The target is an S-adenosyl methyltransferase from Pseudonocardiaceae. The site addressed here combines a helical surface rich in charged side chains with neighboring loops, including a proline-rich stretch near the C-terminus.

Target sequence: MSGTPFEPSGFDPDDPPVPPSRRIDPSKPNLARVYDSFLAGKDNYSADRAVVREIHSVTPELARVVQEERAWLGRVTRFLVKSARIEQILHVGSGMPTIENTHEAAQRFNADTRVIYVADDPVVLAHGRAILEENDLTHLVEAGFAHPDDVLGHDTVKKYLEPDEPVALIHSRTMHHVAGRQHPHEIVQRYLERLPSGSYLVLSHFCDPQDDGPGTQLARLVEGVFTRSGLDPVTFRPRAEIEKFFDGLQLVEPGVTRLRDWWPDGPLLAPSSKEDDMMLGGVARKP

Starting design, an 87-residue minibinder: MILNAMIFPLGDNVTRIILSIELKGRILAVKLRYVFGPDGRVKAVFDEFTNEEVSPEDFAADPEAKAMLQDVFRQMDEWMEEKKRRQ

The two are predicted to dock like this:
Amino acid sequence: MSGTPFEPSGFDPDDPPVPPSRRIDPSKPNLARVYDSFLAGKDNYSADRAVVREIHSVTPELARVVQEERAWLGRVTRFLVKSARIEQILHVGSGMPTIENTHEAAQRFNADTRVIYVADDPVVLAHGRAILEENDLTHLVEAGFAHPDDVLGHDTVKKYLEPDEPVALIHSRTMHHVAGRQHPHEIVQRYLERLPSGSYLVLSHFCDPQDDGPGTQLARLVEGVFTRSGLDPVTFRPRAEIEKFFDGLQLVEPGVTRLRDWWPDGPLLAPSSKEDDMMLGGVARKP
Amino acid sequence: MILNAMIFPLGDNVTRIILSIELKGRILAVKLRYVFGPDGRVKAVFDEFTNEEVSPEDFAADPEAKAMLQDVFRQMDEWMEEKKRRQ
């Protein structure tokens, strides 16, 4: 084996090119690339795929739940644009560009929809600037999702978000990365109190089903993998704690529910499993 | 076996379905575009990779794949008929 001049040392043929950036380290797992790997994307490295393989070994269905969350966002976006007549969307904590990005879905139903993505991950920012900002109605802002004043006070947000028009605020997979001592419910309320009546909250969150058994055990195992891998910690919360994010709002039926049960566009083609309870989401209007 | 299905609305009469299926120990992705007529019935289904119309008969050499696709088509038809009745 040794001495073959054409075999690159350390090469993994599934790895994309390494961008020249000191803010991007392919040798360590990254949260956005891990989610990209769950979504069967191409913008992840072997370190990210190793985390996903470890999670798969304990719960093979978690990737499917993350994939359903992407499909759910598409259905929610149609509701927001077609039914709720929302013309501007603030998608906070966006991940890697992927299939059915929010602006693509929104602008398909109303070409004048304005979409602002918010991210602080340098991996997301690098990919997002190349792919997400493809027209004058779509913007990417560098800010942290747990800091509402930074997001809403950002120059680009103030320039392109009409302050007196309703906004759809999307918190997809954000608050489960905020520990309880950091007051995640207060963070969401700080966003909402600055938005006009008629605005919407869209939120998805990993759920601890509190079943005194396998679902709760899987939640703890997944939390452990995130911590041991050096990723942002994740907290699976009980349904009641997830519902609390919507206090004071008018939930769109069916309320906080399994993602595949929210306004489905077709039958449940894949079998149901207990993992369907491991992520919940809801859509609610600010009265 | 269908491991996962993602269903995206592309328009009033157009739906994208992305299937992850397990077939003979391999995991395959099938991306379909369903087009519905004004009556809510399926007018055509396209393979999004080739942009050619597809049917279960295109998989006659693979009975498991054919049966799987027949089941998807049947469930989509039943779903659209039930949705129409509820309206």

All structures and binding outcomes described here are computational predictions, not measurements.

In the starting design, binder strand 1 runs along the site, from target Q67 and L269 to R78 and R108. Binder helix 2 covers the target's P264–L269 loop, and R16 on strand 2 pairs with target E100. Each variant is built on and compared with the baseline, the best design up to that point.

## Variant 1: Q75K

Q75K, in binder helix 2, is computed to be favorable and enters the baseline. Lysine lies against target P267 and L269 just as glutamine does. The edit adds a positive charge, but the unchanged contacts do not explain the gain.

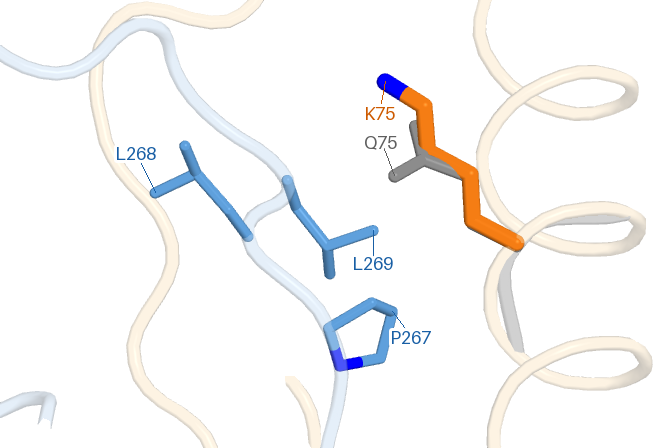
Binder Q75K beside target P267, L268 and L269, with the old side chain gray, the new one orange and target residues blue. In every panel, a dashed line is a polar contact in that particular model; the text goes by what most predictions agree on, which may be fewer bonds.

## Variant 2: I7Q

I7Q, in strand 1, comes out behind in the prediction and is dropped. Isoleucine rests against target D265, G266 and L269. Glutamine gains a hydrogen bond to the P267 backbone but loses D265, while binder P9 and W79 lose touch with target D265 and P264, respectively. The new bond apparently cannot offset a looser fit along the loop.

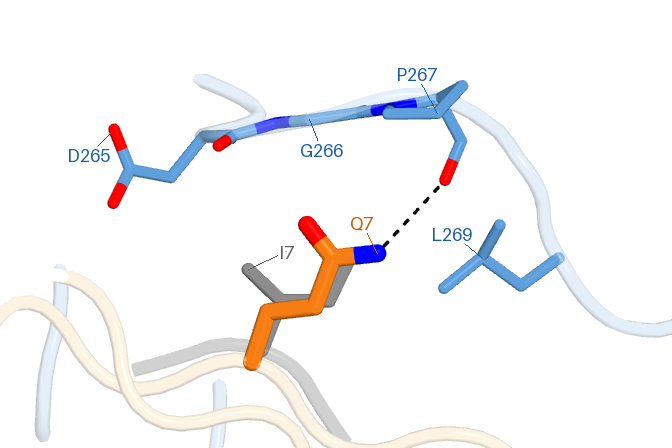
Binder I7Q with target D265, G266, P267 and L269.

## Variant 3: I7F

At the same position, I7F is predicted to be neutral, so isoleucine stays. Phenylalanine keeps the isoleucine's partners and adds target P267, with mixed gains and losses elsewhere. Taken with I7Q, this suggests that hydrophobic character matters more here than exact shape.

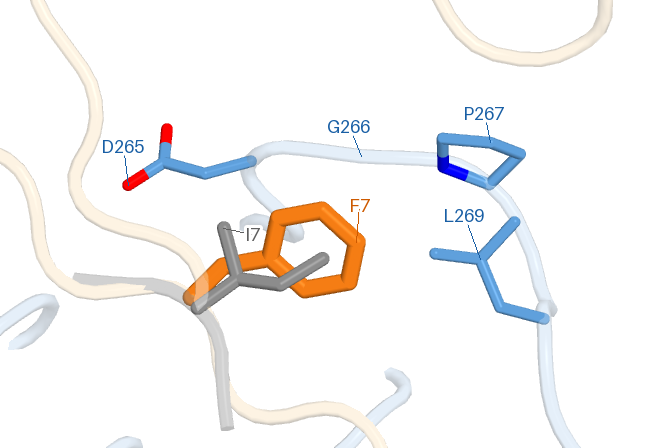
Binder I7F against target D265, G266, P267 and L269.

## Variant 4: A5V

The strand 1 edit A5V is predicted to be severely damaging and is discarded. Alanine sits against target L269, whereas the valine variant cannot be placed reliably on the target, leaving no new contacts to inspect. Plausibly, the space beside L269 is too tight for a branched side chain.

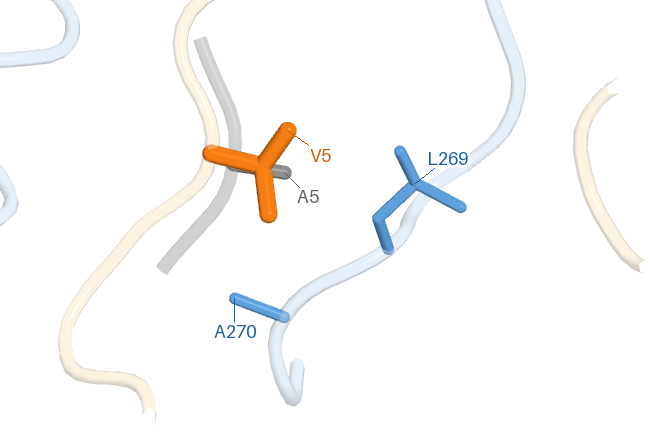
Binder A5V near target L269 and A270.

## Variant 5: S20F

S20F, in strand 2, comes out ahead in the prediction and is carried forward. Serine has no consistent partner, but phenylalanine reaches target L39 and Q67. The binder also repositions, so that its M6 meets target R70 and its P9 leaves G74 and R75. The ring probably helps by burying surface that serine cannot reach.

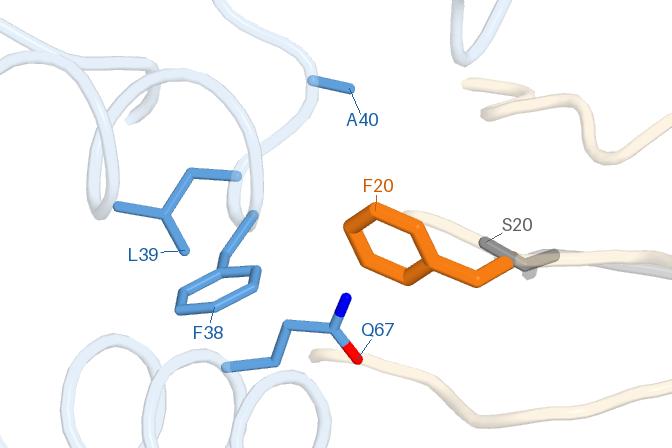
Binder S20F facing target F38, L39, A40 and Q67.

## Variant 6: F20V

F20V is computed to be strongly unfavorable, and the baseline keeps F20. Valine loses target L39 and only grazes Q67, and the contact between binder M6 and target R70 disappears. Since both serine and valine trail phenylalanine, this position seems to need reach and bulk, with hydrophobicity alone insufficient.

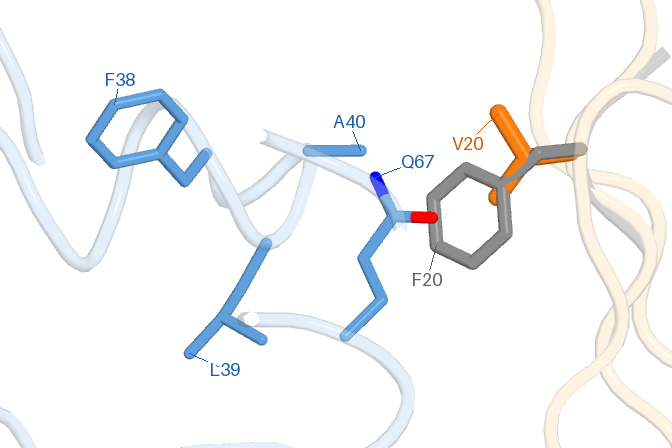
Binder F20V with target F38, L39, A40 and Q67.

## Variant 7: A29L

In strand 3, A29L is predicted to be tolerated, with no gain, and is not adopted. A backbone-to-backbone hydrogen bond with target T4 gives way to leucine contact with target A40. The two interactions may be of similar worth.

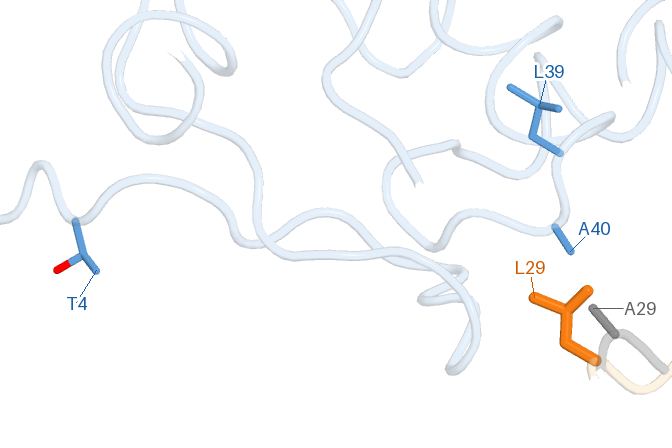
Binder A29L near target T4, L39 and A40.

## Variant 8: R16K + L28W

R16K + L28W, in strands 2 and 3, comes out level in the prediction, leaving the baseline unchanged. Binder R16 forms a salt bridge with target E100 but lies near the similarly charged R108; lysine gives up both and just brushes I99. Position 28 trades glancing contact with target T4 and P5 for equally faint contact with F6 and G10.

Elsewhere, binder F20 gains target A40, while binder P9 and D12 lose target R78 and K82, respectively. Lost attraction and relieved repulsion may balance, though neither edit is tested alone.

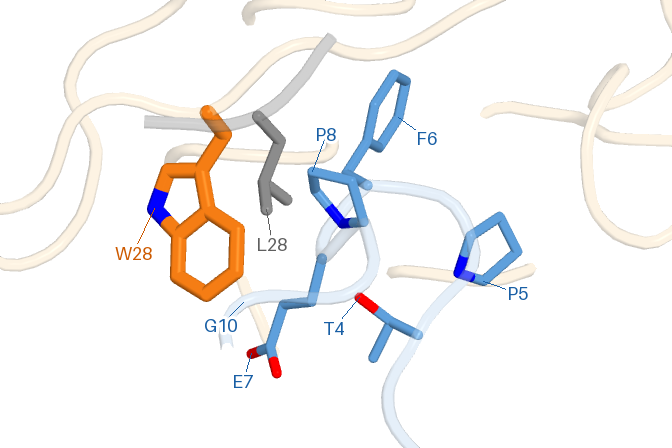
Binder L28W beside target T4, P5, F6, E7, P8 and G10.

## Variant 9: P9E + N51L

P9E + N51L is predicted to be beneficial, and both edits join the baseline. In strand 1, glutamate keeps proline's contacts with target R78 and D265, adding a salt bridge to R78 and a hydrogen bond from its own backbone to D265, although it also brings negative charge near that aspartate. Binder W79 gains a hydrogen bond to the D265 backbone, and binder D12 loses its salt bridge with target K82.

Position 51, in a binder loop, makes no lasting target contact with either side chain. P9E is therefore the likelier contributor, but its effect is not isolated.

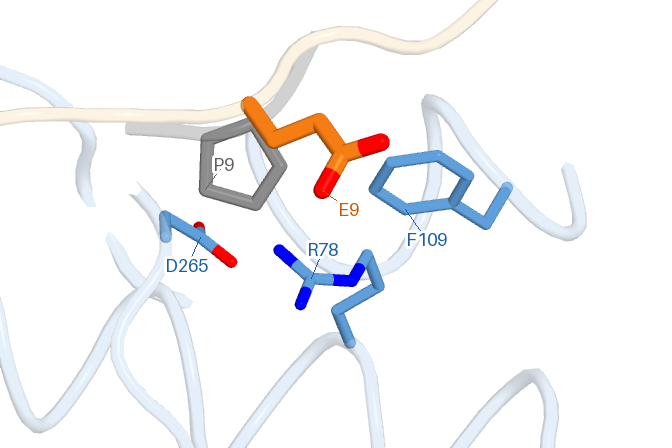
Binder P9E among target R78, F109 and D265.

## Variant 10: N4M

N4M, in strand 1, comes out far behind in the prediction and is rejected. Asparagine hydrogen-bonds to target Q67 and the backbone of R64. Methionine touches both residues but makes neither bond. Binder F20 also loses target L39 and Q67, and binder F8 loses R70, suggesting that the asparagine helps seat both strands.

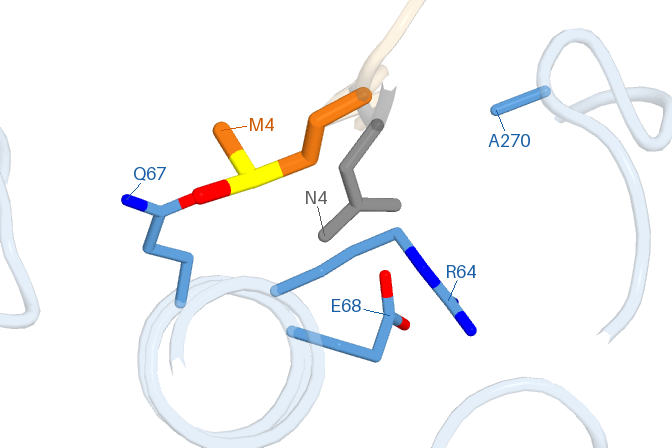
Binder N4M with target R64, Q67, E68 and A270.

## Variant 11: R16Y + W79R

R16Y + W79R is predicted to be highly deleterious, and neither edit is kept. No trustworthy arrangement of the complex emerges. In the baseline, binder R16 pairs with target E100, while W79 in helix 2 spans P264–P267 and bonds to the D265 backbone. Variant 8 loses the E100 bridge without a net penalty, which casts suspicion on W79R, though tyrosine could bring problems of its own.

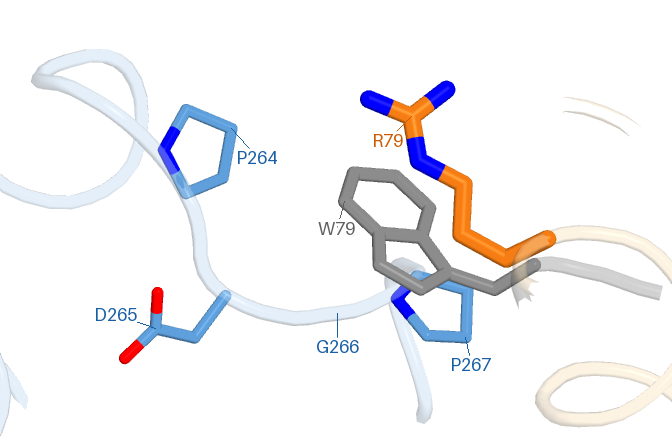
Binder W79R, superimposed on the earlier design's pose, with target P264, D265, G266 and P267.

## Variant 12: E9S

E9S is computed to be neutral, so glutamate remains. Serine still contacts target R78, replacing the salt bridge with a hydrogen bond, and retains the backbone bond to D265. A negative charge thus appears dispensable. What both residues offer over proline may be a backbone NH and a polar partner for R78.

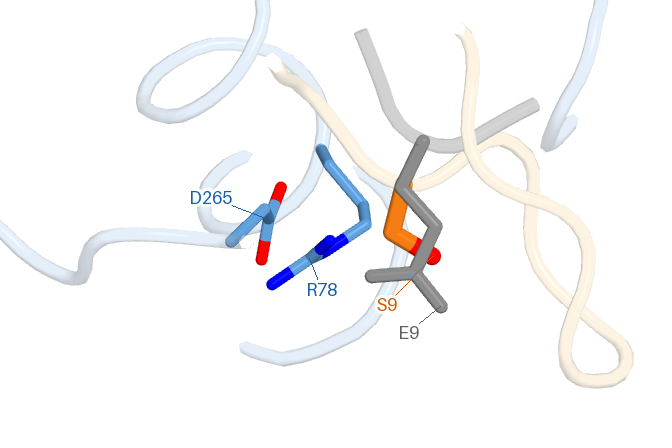
Binder E9S beside target R78 and D265.

## Variant 13: I17A

The strand 2 edit I17A is computed to be unfavorable and is set aside. Isoleucine only skims target L269, and alanine has no stable contact. So small an interface change hardly explains the result; the larger side chain may support the binder's own fold.

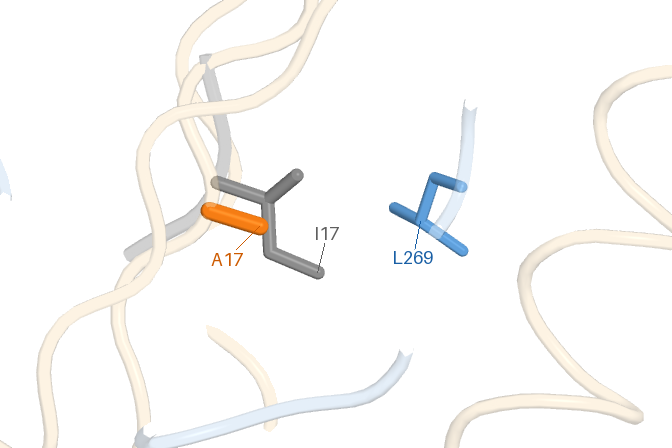
Binder I17A near target L269.

## Variant 14: N4D + V72L

N4D + V72L is predicted to be very damaging, and the baseline stands. Aspartate stays against target R64 but loses the hydrogen bonds to R64 and Q67, while leucine in helix 2 contacts target L269 as valine does. The binder moves: its M6 and F8 leave target R70, its I7 trades L269 for P267, and its R26 approaches the positively charged target R49.

Aspartate, like methionine, lacks asparagine's side-chain hydrogen bond donor. That could explain both position 4 results, although a cost from V72L cannot be excluded.

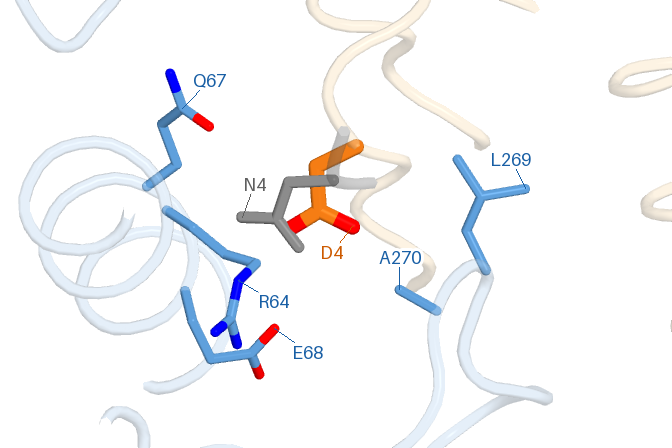
Binder N4D with target R64, Q67, E68, L269 and A270.

## Variant 15: F46L

F46L, in strand 4, comes out even with the baseline in the prediction and is not retained. Neither side chain consistently meets the target, which fits a position outside the interface.

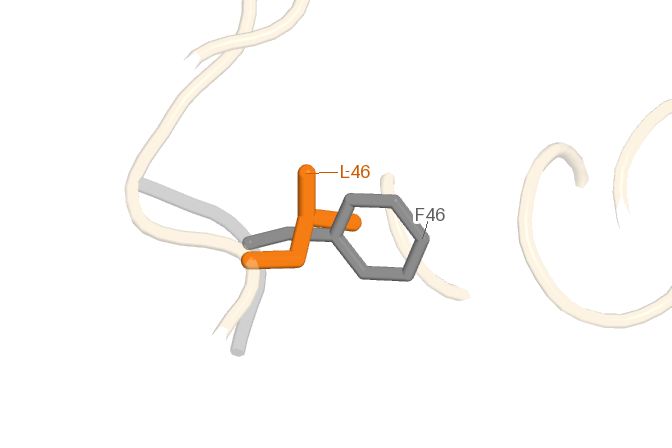
Binder F46L, with no target residue near enough to show.

## The resulting design

The best design overall carries P9E + S20F + N51L + Q75K. It comes out far ahead of the start in the prediction, with a confidently modelled interface.

Final sequence: MILNAMIFELGDNVTRIILFIELKGRILAVKLRYVFGPDGRVKAVFDEFTLEEVSPEDFAADPEAKAMLQDVFRKMDEWMEEKKRRQ

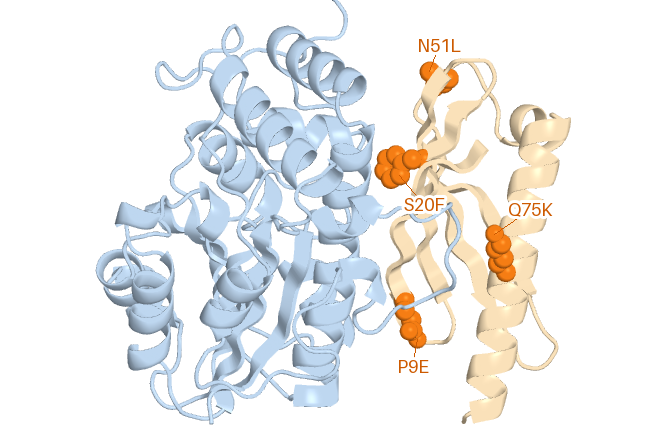
The final complex, with the target pale blue, the binder pale orange and side chains that differ from the start as orange spheres.

The predictions favor a binder whose strand 1 links the target's helical surface to its proline-rich loop. That strand does best with asparagine at position 4 for hydrogen bonds to target R64 and Q67, a small alanine at 5 against L269, and a hydrophobic isoleucine or phenylalanine at 7. Position 9 suits glutamate or serine, engaging target R78 and D265. Binder M6, F8 and L10 add nonpolar contact, though alternatives are untested.

On either side, the predictions favor large aromatic residues: binder F20 against target L39 and Q67, and probably binder W79 across P264–P267. Lysine is preferred to glutamine at binder position 75, for reasons the contacts leave open.

For predicted binding, the binder changes to avoid are removing the amide at 4, adding bulk at 5, making 7 polar and shrinking 17 or 20. Replacing W79 also looks risky, on the evidence of a paired edit.